Researcher: This site on a bacterial DUF2442 domain-containing protein mixes exposed hydrophobic side chains with charges of both signs. How does a nanobody cover the greasy parts without stranding a charge?

The target sequence: MLRGQLPTSALAKSVAFDDSMMHVTLIDGRVISVPILWFPLLRDATSEQRKKYEIGGGGISLHWEDIDEDISVAGLMAGADMNSL

The starting nanobody: QVQLQESGGGLVQAGGSLRLSCAASGRTFSLDSMGWFRQAPGKEREFVAAILLSDGRTYDADSVKGRFAISRDNAKNTVYLQMNSLKPEDTAVYYCAAVQPLEDSRPSGFIVYWGQGTQVTVSS

Folding the sequences together gives this model.
């Protein structure tokens, strides 16, 4: 099924938001884009609250202290990727 | 477990309209949102529109804002995508998605259920 490509660890470098999407840029240049609405705490947060994130574990996690949100970057890739069937 | 069935795709001339439907069945009480994504050949899947099932708030991608509108029929567990002023670049397979949050999980998690897709082709 898959042709010689192995999964690699996803490490976040930065996070950006537009009106509908959260865009997570990985250290290797890939961008994961998911609807903000999938995360209730981010969905109901202000723009300023969304911008106040910390990257943990060298890129494996994202944390928003002010809204108590915690997201696994690997989990984000698995949940958003249509090809991960 | 949730099953999704899309309908309403087809061939339409630029400037025309189509309405897509997505009917959800199964354990639909666990769903937080439903929406639409699309994928054109050789491109990544992109978000189109979504609606929150609790309060009806809607979200649209910038590329379709003002032209597409998502809505729902609570009685039928069905969401609709009204597509107006269609352009050739809207040509894609449109997938319905339904999202079940994992409320007690940390880090935050969700399950996404996908339909099989319906082809929309917009000719010039």
């Amino acid at each position: 099924m898959l042709r010689g490509q192995l999964p690699t660890s996803a490490l976040a470098k930065s996070v950006a938001f537009d009106d509908s999407m959260m865009h997570v840029t990985l250290i290797d240049g890939r961008v994961i884009s998911v609807p903000i609405l999938w995360f209730p705490l981010l969905r109901d947060a202000t723009s300023e609250q969304r911008k106040k994130y910390e990257i943990g574990g060298g890129g494996i996690s994202l944390h928003w202290e002010d809204i108590d949100e915690d997201i696994s970057v690997a989990g984000l890739m698995a949940g958003a990727d249509m090809n991960s069937l | 477990q949730v099953q999704l069935q899309e309908s309403g795709g087809g061939l339409v001339q630029a400037g025309g309209s189509l309405r897509l439907s997505c009917a959800a069945s199964g354990r639909t009480f666990s769903l937080d949102s439903m929406g639409w994504f699309r994928q054109a050949p050789g491109k990544e899947r992109e978000f189109v529109a979504a609606i929150l099932l609790s309060d009806g708030r809607t979200y649209d991608a910038d590329s379709v804002k003002g032209r597409f509108a998502i809505s729902r029929d609570n009685a039928k567990n069905t969401v609709y995508l009204q597509m107006n002023s269609l352009k050739p670049e809207d040509t894609a397979v449109y997938y319905c998605a339904a999202v079940q949050p994992l409320e007690d999980s940390r880090p935050s998690g969700f399950i996404v259920y996908w339909g099989q897709g319906t082809q929309v082709t917009v000719s010039s």

Modeller: Every structure and outcome here is computed, and none comes from an assay. Numbering is sequential along each chain, with no antibody scheme. Mutated residues are always the binder's, and the residues they contact are the target's. Each trial modifies the incumbent, the best design so far.

Researcher: The first trial pairs L52V in CDR2 with P101V in CDR3. L52 rests on target L37 and R43, while P101 has no steady contact. Would this compromise the hold?

Modeller: Unlikely; the predicted hold tightens, and this becomes the incumbent. V52 keeps only R43, which binder R57 now packs against too. V101 reaches target P40, a hydrophobic contact that may explain the gain.

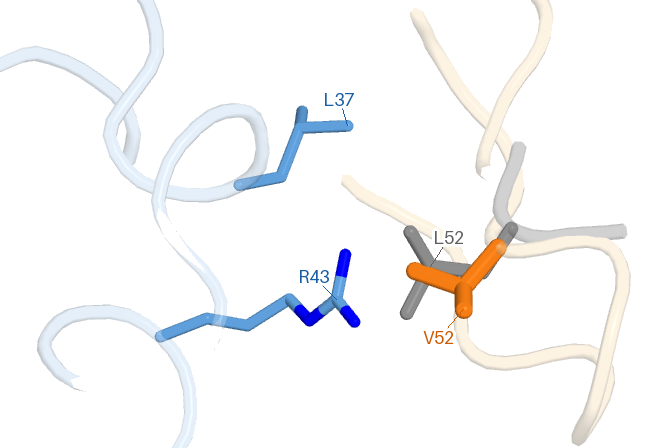
L52V beside target L37 and R43, with the old side chain gray, the new one orange and target residues blue. Only one of the repeated predictions is pictured each time, with dashes for its possible hydrogen bonds; a bond that most other predictions lack is treated as absent in the text.

Researcher: Do A50M and R57D in CDR2 strengthen or weaken the complex? A50 touches target L37. R57 lies against the like-charged R43 and forms a salt bridge with D44.

Modeller: They weaken the modelled complex greatly, so the incumbent stays. M50 adds W38, but D57 has no steady contact, and binder D32 and F47 lose R43 and L37 respectively. Crowding or the charge reversal could be responsible.

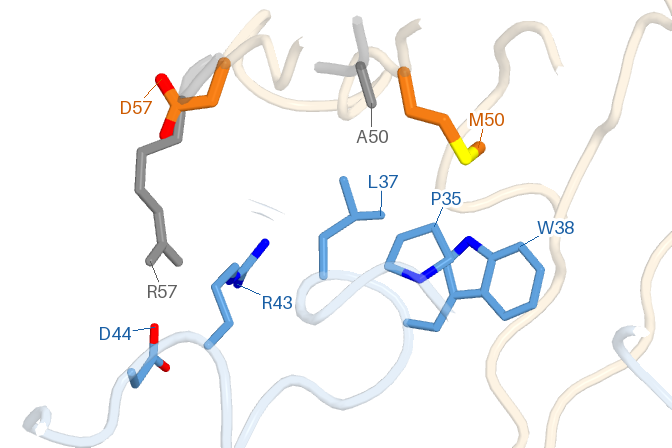
A50M and R57D near target L37, W38, R43 and D44.

Researcher: How do R57E and S108R alter recognition? R57 pairs with target D44. S108, in CDR3, touches F39 and hydrogen-bonds to E69 and, backbone to backbone, to D70.

Modeller: Predicted recognition worsens sharply, and both are dropped. R108 gains a salt bridge with E69 and more backbone bonds but leaves F39, while E57 finds no steady partner. Added bonds need not mean a better design.

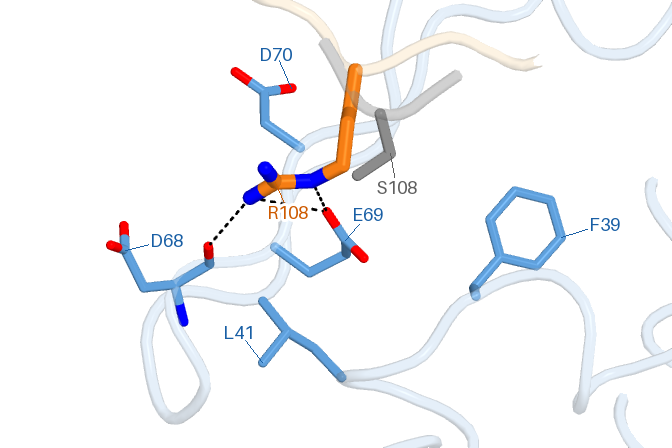
S108R near target F39, D68, E69 and D70.

Researcher: Classify D104S with P107F, both in CDR3. D104 has no steady contact, and P107 lies on target D70, I71 and S72.

Modeller: Affinity-enhancing in the prediction, giving a new incumbent. F107 keeps those contacts and adds S61, although binder R106 loses its salt bridge with D68. The ring probably covers this strand surface better, but S104, still without steady contact, may contribute.

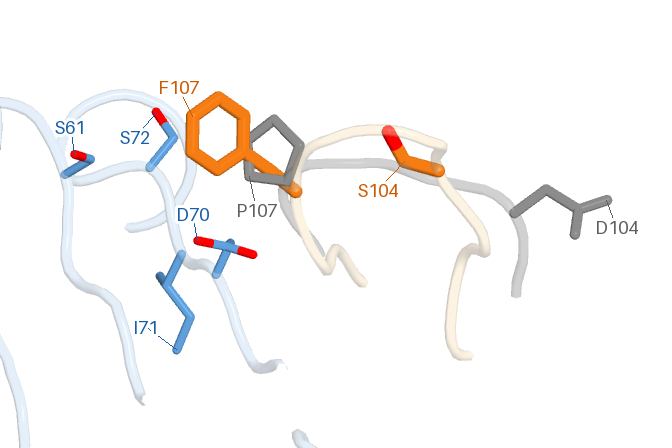
P107F and D104S, with target S61, D70, I71 and S72.

Researcher: Do S33A and S108Y improve complementarity? S33, in CDR1, grazes target L37 and W38, and S108 bonds to E69 and D70.

Modeller: No, predicted binding is far worse, and the incumbent stands. No reliable binding arrangement emerges, so I can only suspect that tyrosine is too bulky.

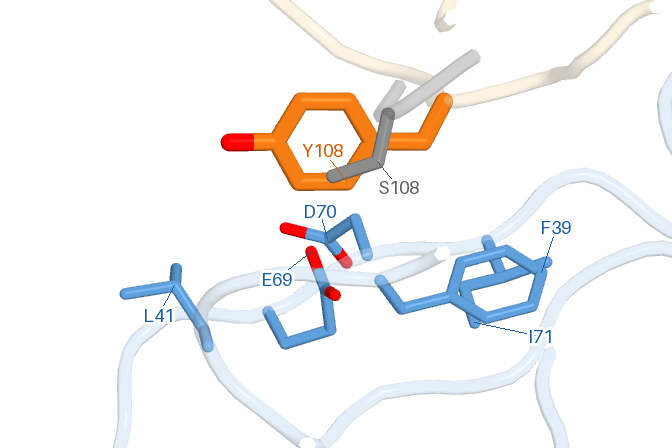
S108Y near target F39, E69 and D70.

Researcher: Is binding gained or reduced with S108W and F110W? S108 sits by target F39 and E69, and F110, also in CDR3, rests on W38, F39 and G79.

Modeller: Predicted binding is greatly reduced, so neither is kept. The variant cannot be placed with confidence. Two tryptophans may overfill this space.

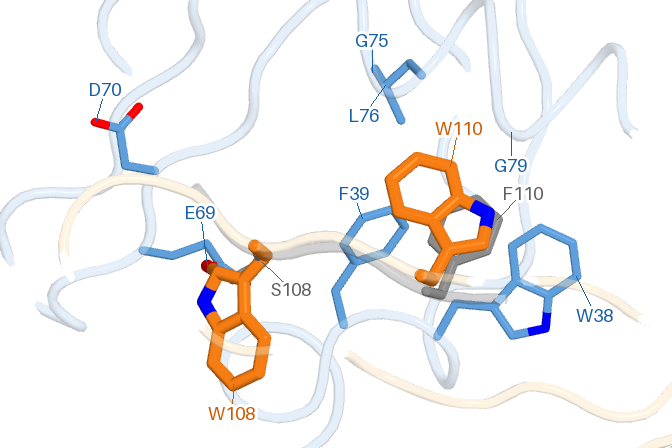
S108W and F110W near target W38, F39, E69 and G79.

Researcher: Would D32E, R57N, Y59W and V99I compromise the hold? D32 pairs with target R43, and R57 with D44. Y59, in CDR2, covers L37 and R43, and V99, in CDR3, touches W38.

Modeller: Yes, severely in the prediction, and the incumbent remains. With no trustworthy complex to inspect, no single mutation can be blamed.

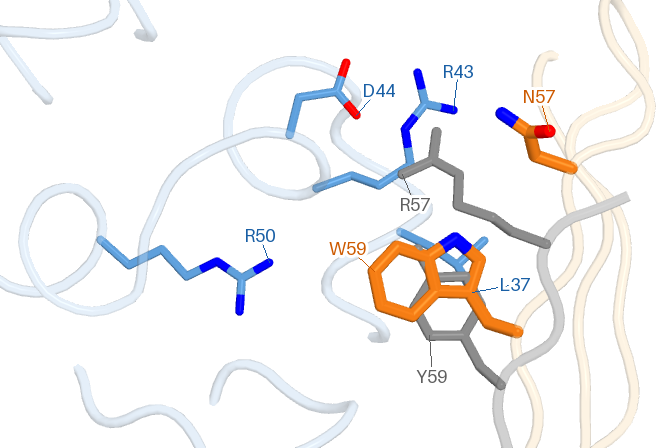
Y59W and R57N near target L37, R43 and D44.

Researcher: Do D32N, S33Y, F107L and F110P strengthen or weaken the complex? D32 pairs with target R43, S33 brushes L37 and W38, F107 covers S61 and D70 to S72, and F110 meets W38, F39 and G79.

Modeller: They weaken it drastically in the model and are discarded. The binder's position is uncertain, though removing both aromatic rings plausibly costs packing.

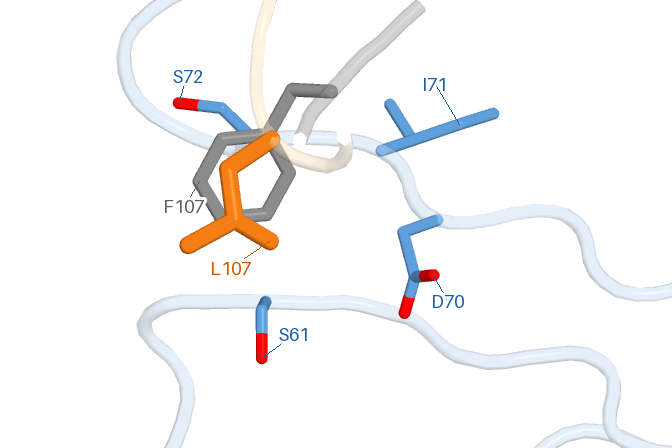
F107L beside target S61, D70, I71 and S72.

Researcher: How do S33N and V52P alter recognition? S33 just reaches target L37 and W38, and V52 leans on R43.

Modeller: Computed recognition is much poorer, with no dependable docking, so the incumbent holds. Proline may distort CDR2, but the contacts offer no explanation.

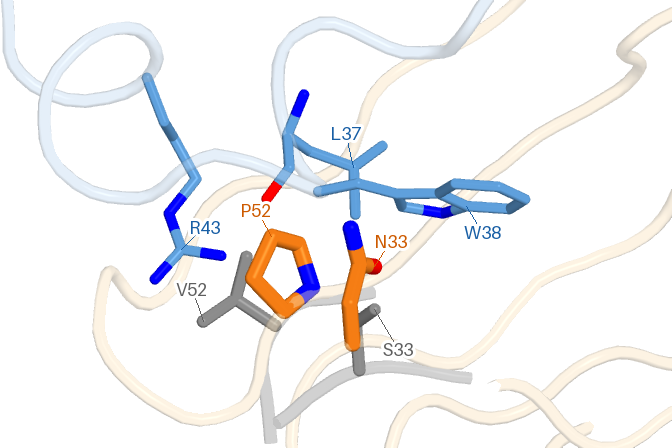
S33N and V52P, laid onto the earlier design's pose, near target L37, W38 and R43.

Researcher: Classify V52T, R57Y, Y59H and R106Y together. V52, R57 and Y59 surround target R43, with R57 also reaching D44 and Y59 reaching L37. R106 grazes D70.

Modeller: Strongly affinity-reducing as predicted, and not adopted. T52 hydrogen-bonds to R43, Y57 lies on L37 and R43, H59 turns to D19 and S20, and Y106 still grazes D70. Binder D55 replaces D32 as R43's partner, while binder F47 and V101 lose L37 and P40. The new polar bonds apparently fail to repay the lost packing.

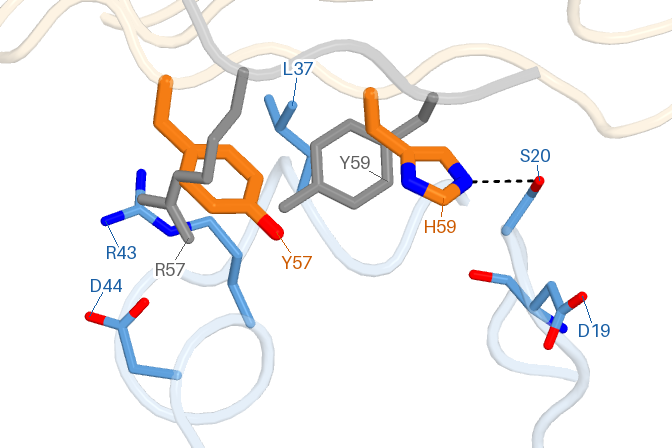
Y59H and R57Y near target D19, S20, L37 and R43.

Researcher: Do R57Q and F110V improve complementarity? R57 contacts target R43 and D44, and F110 spans W38, F39 and G79.

Modeller: No, predicted binding worsens, leaving the incumbent in place. Q57 has no steady contact, and V110 retains only W38. Valine is probably too short for that patch, though the lost charge may also matter.

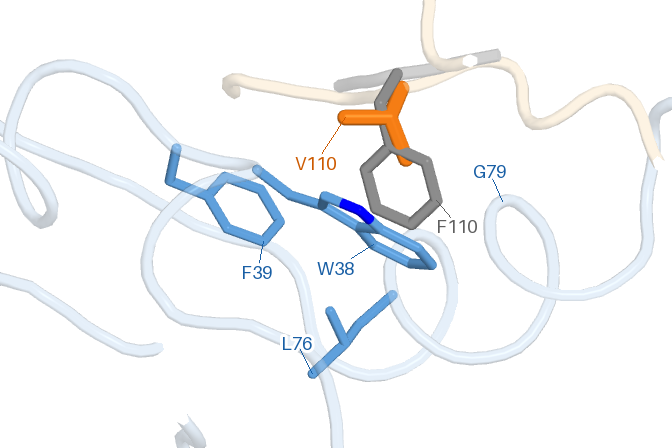
F110V near target W38, F39 and G79.

Researcher: Is binding gained or reduced with V99M and F107V? V99 touches target W38, and F107 covers S61 and D70 to S72.

Modeller: Reduced, in the prediction, so both are set aside. M99 still meets W38, but V107 keeps only D70, suggesting that this position benefits from a broad side chain.

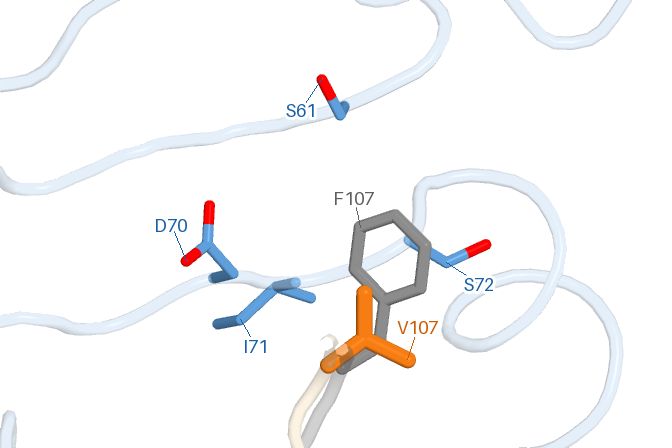
F107V beside target S61, D70, I71 and S72.

Researcher: Would D32L, R57N, R106Y and S108D compromise the hold? D32 and R57 pair with target R43 and D44 respectively, R106 brushes D70, and S108 bonds to E69 and D70.

Modeller: Yes, the expected hold is far weaker, and the incumbent stays. No credible placement is found. Aspartate beside acidic E69 and D70 is one suspect among several.

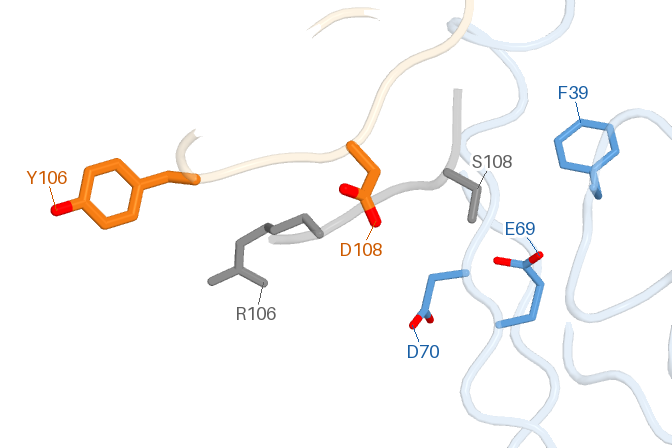
S108D and R106Y, laid onto the earlier design's pose, near target F39, E69 and D70.

Researcher: Do S33I, R57I, V99L and F110L strengthen or weaken the complex? S33, V99 and F110 all border target W38, and R57 pairs with D44.

Modeller: They weaken the predicted complex greatly, and none carries forward. The docking is unresolved, but hydrophobicity alone seems insufficient.

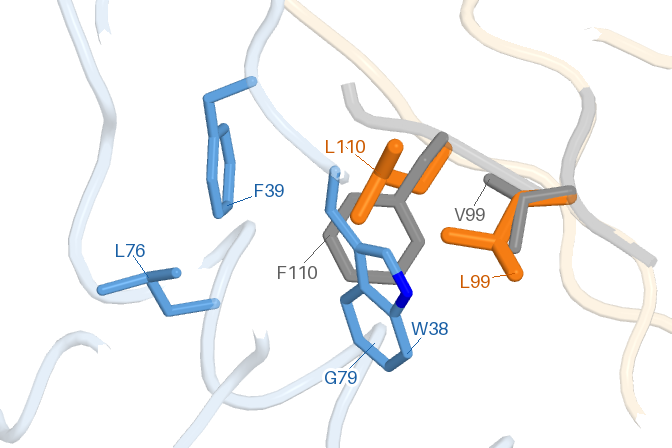
F110L and V99L near target W38, F39 and G79.

Researcher: How do F29D, D32W, R57K and R106G alter recognition? F29, in CDR1, has no steady contact. D32 pairs with target R43, R57 with D44, and R106 grazes D70.

Modeller: Predicted recognition improves, making this the incumbent. W32 packs against P40 and R43 and hydrogen-bonds to the L37 backbone, while binder D55 takes over the R43 salt bridge. K57 stays positive but loses D44 and only brushes R43. D29 and G106 contact little or nothing. Tryptophan's broad ring and hydrogen-bond donor look like the best explanation, though the mutation is not tested alone.

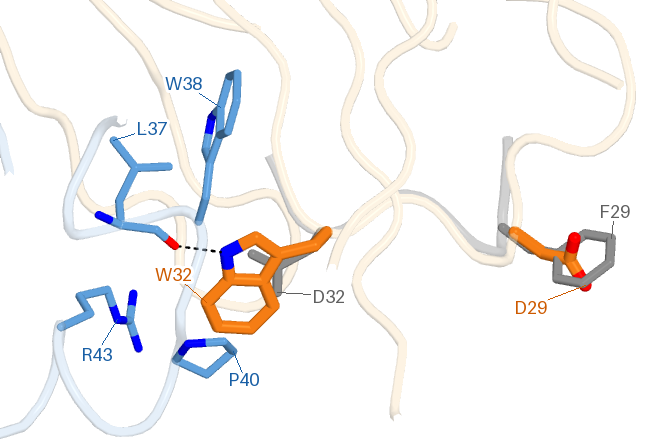
D32W and F29D, with target L37, W38, P40 and R43.

Researcher: Classify S33A with S108T. S33 skims target L37 and W38, and S108 contacts F39, E69 and D70.

Modeller: Affinity-reducing in the model, so both serines stay. T108 keeps serine's contacts, A33 brushes only L37, and binder F47 loses P35. Those small differences do not clearly explain the decline.

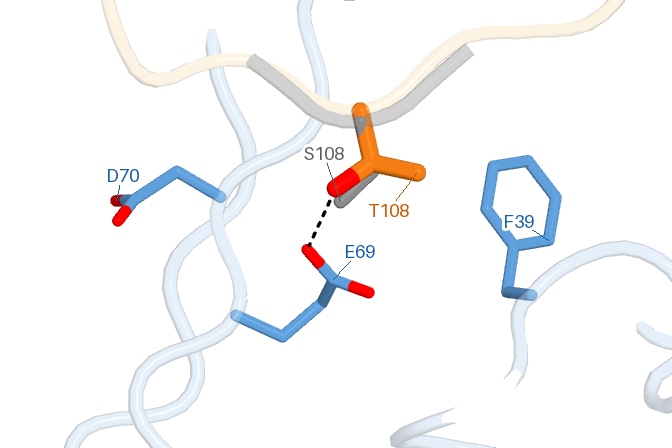
S108T beside target F39, E69 and D70.

Researcher: Do V101S, F107T, G109P and F110S in CDR3 improve complementarity? V101 touches target P40, F107 covers S61 and D70 to S72, G109 grazes F39, and F110 meets W38, F39 and G79.

Modeller: No, predicted binding falls steeply, and the incumbent is retained. The binder shifts. S101 keeps P40, T107 only brushes D68, P109 meets D70, and S110 takes up the contacts formerly made by S108. Binder W32 and S33 engage W38, but framework F37 and F47 lose packing. Removing both CDR3 phenylalanines probably unseats the loop.

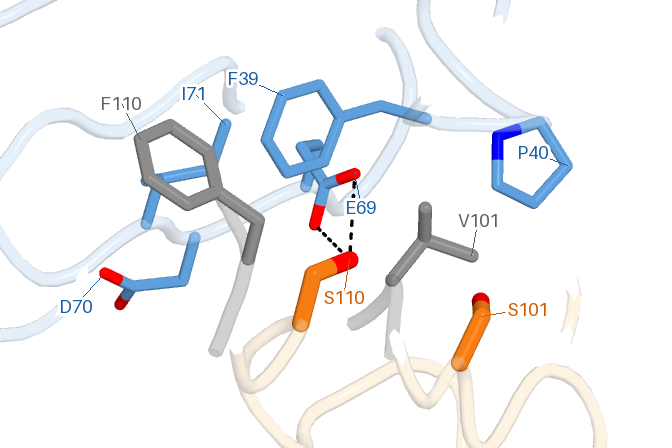
F110S and V101S near target F39, P40, E69 and D70, with the old binder laid onto the new pose.

Researcher: Which design is best overall?

Modeller: The one carrying F29D, D32W, L52V, R57K, P101V, D104S, R106G and P107F. It is predicted to bind far better than the start, with a confidently modelled interface.

Its sequence: QVQLQESGGGLVQAGGSLRLSCAASGRTDSLWSMGWFRQAPGKEREFVAAIVLSDGKTYDADSVKGRFAISRDNAKNTVYLQMNSLKPEDTAVYYCAAVQVLESSGFSGFIVYWGQGTQVTVSS

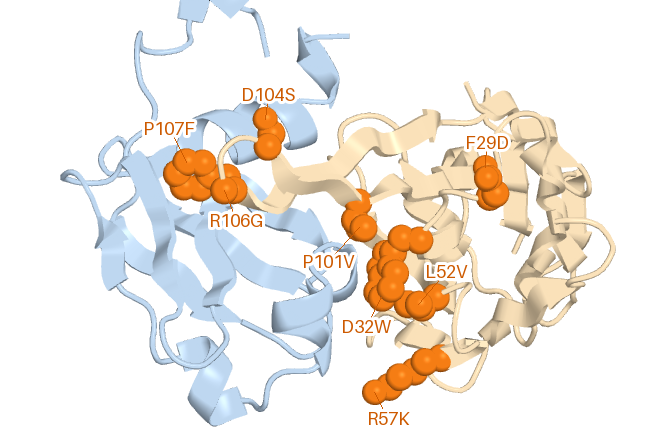
The final complex, with the target pale blue, the binder pale orange and side chains that differ from the start as orange spheres.

Researcher: What does this target want from a binder?

Modeller: The predictions favor hydrophobic cover over target P35 to P40, supplied by binder F37, F47, A50, Y59, V99, V101, F110 and V112. Around target R43 they favor tryptophan at binder position 32, with V52 and Y59 alongside and D55 supplying the countercharge. Along target E69 to S72, they favor phenylalanine at binder position 107 and a small, hydrogen-bonding serine at 108.

They disfavor shrinking binder F107 or F110, replacing S33 or S108, and removing the positive charge at 57. Every trial changes several residues, so these preferences remain inferences from combinations.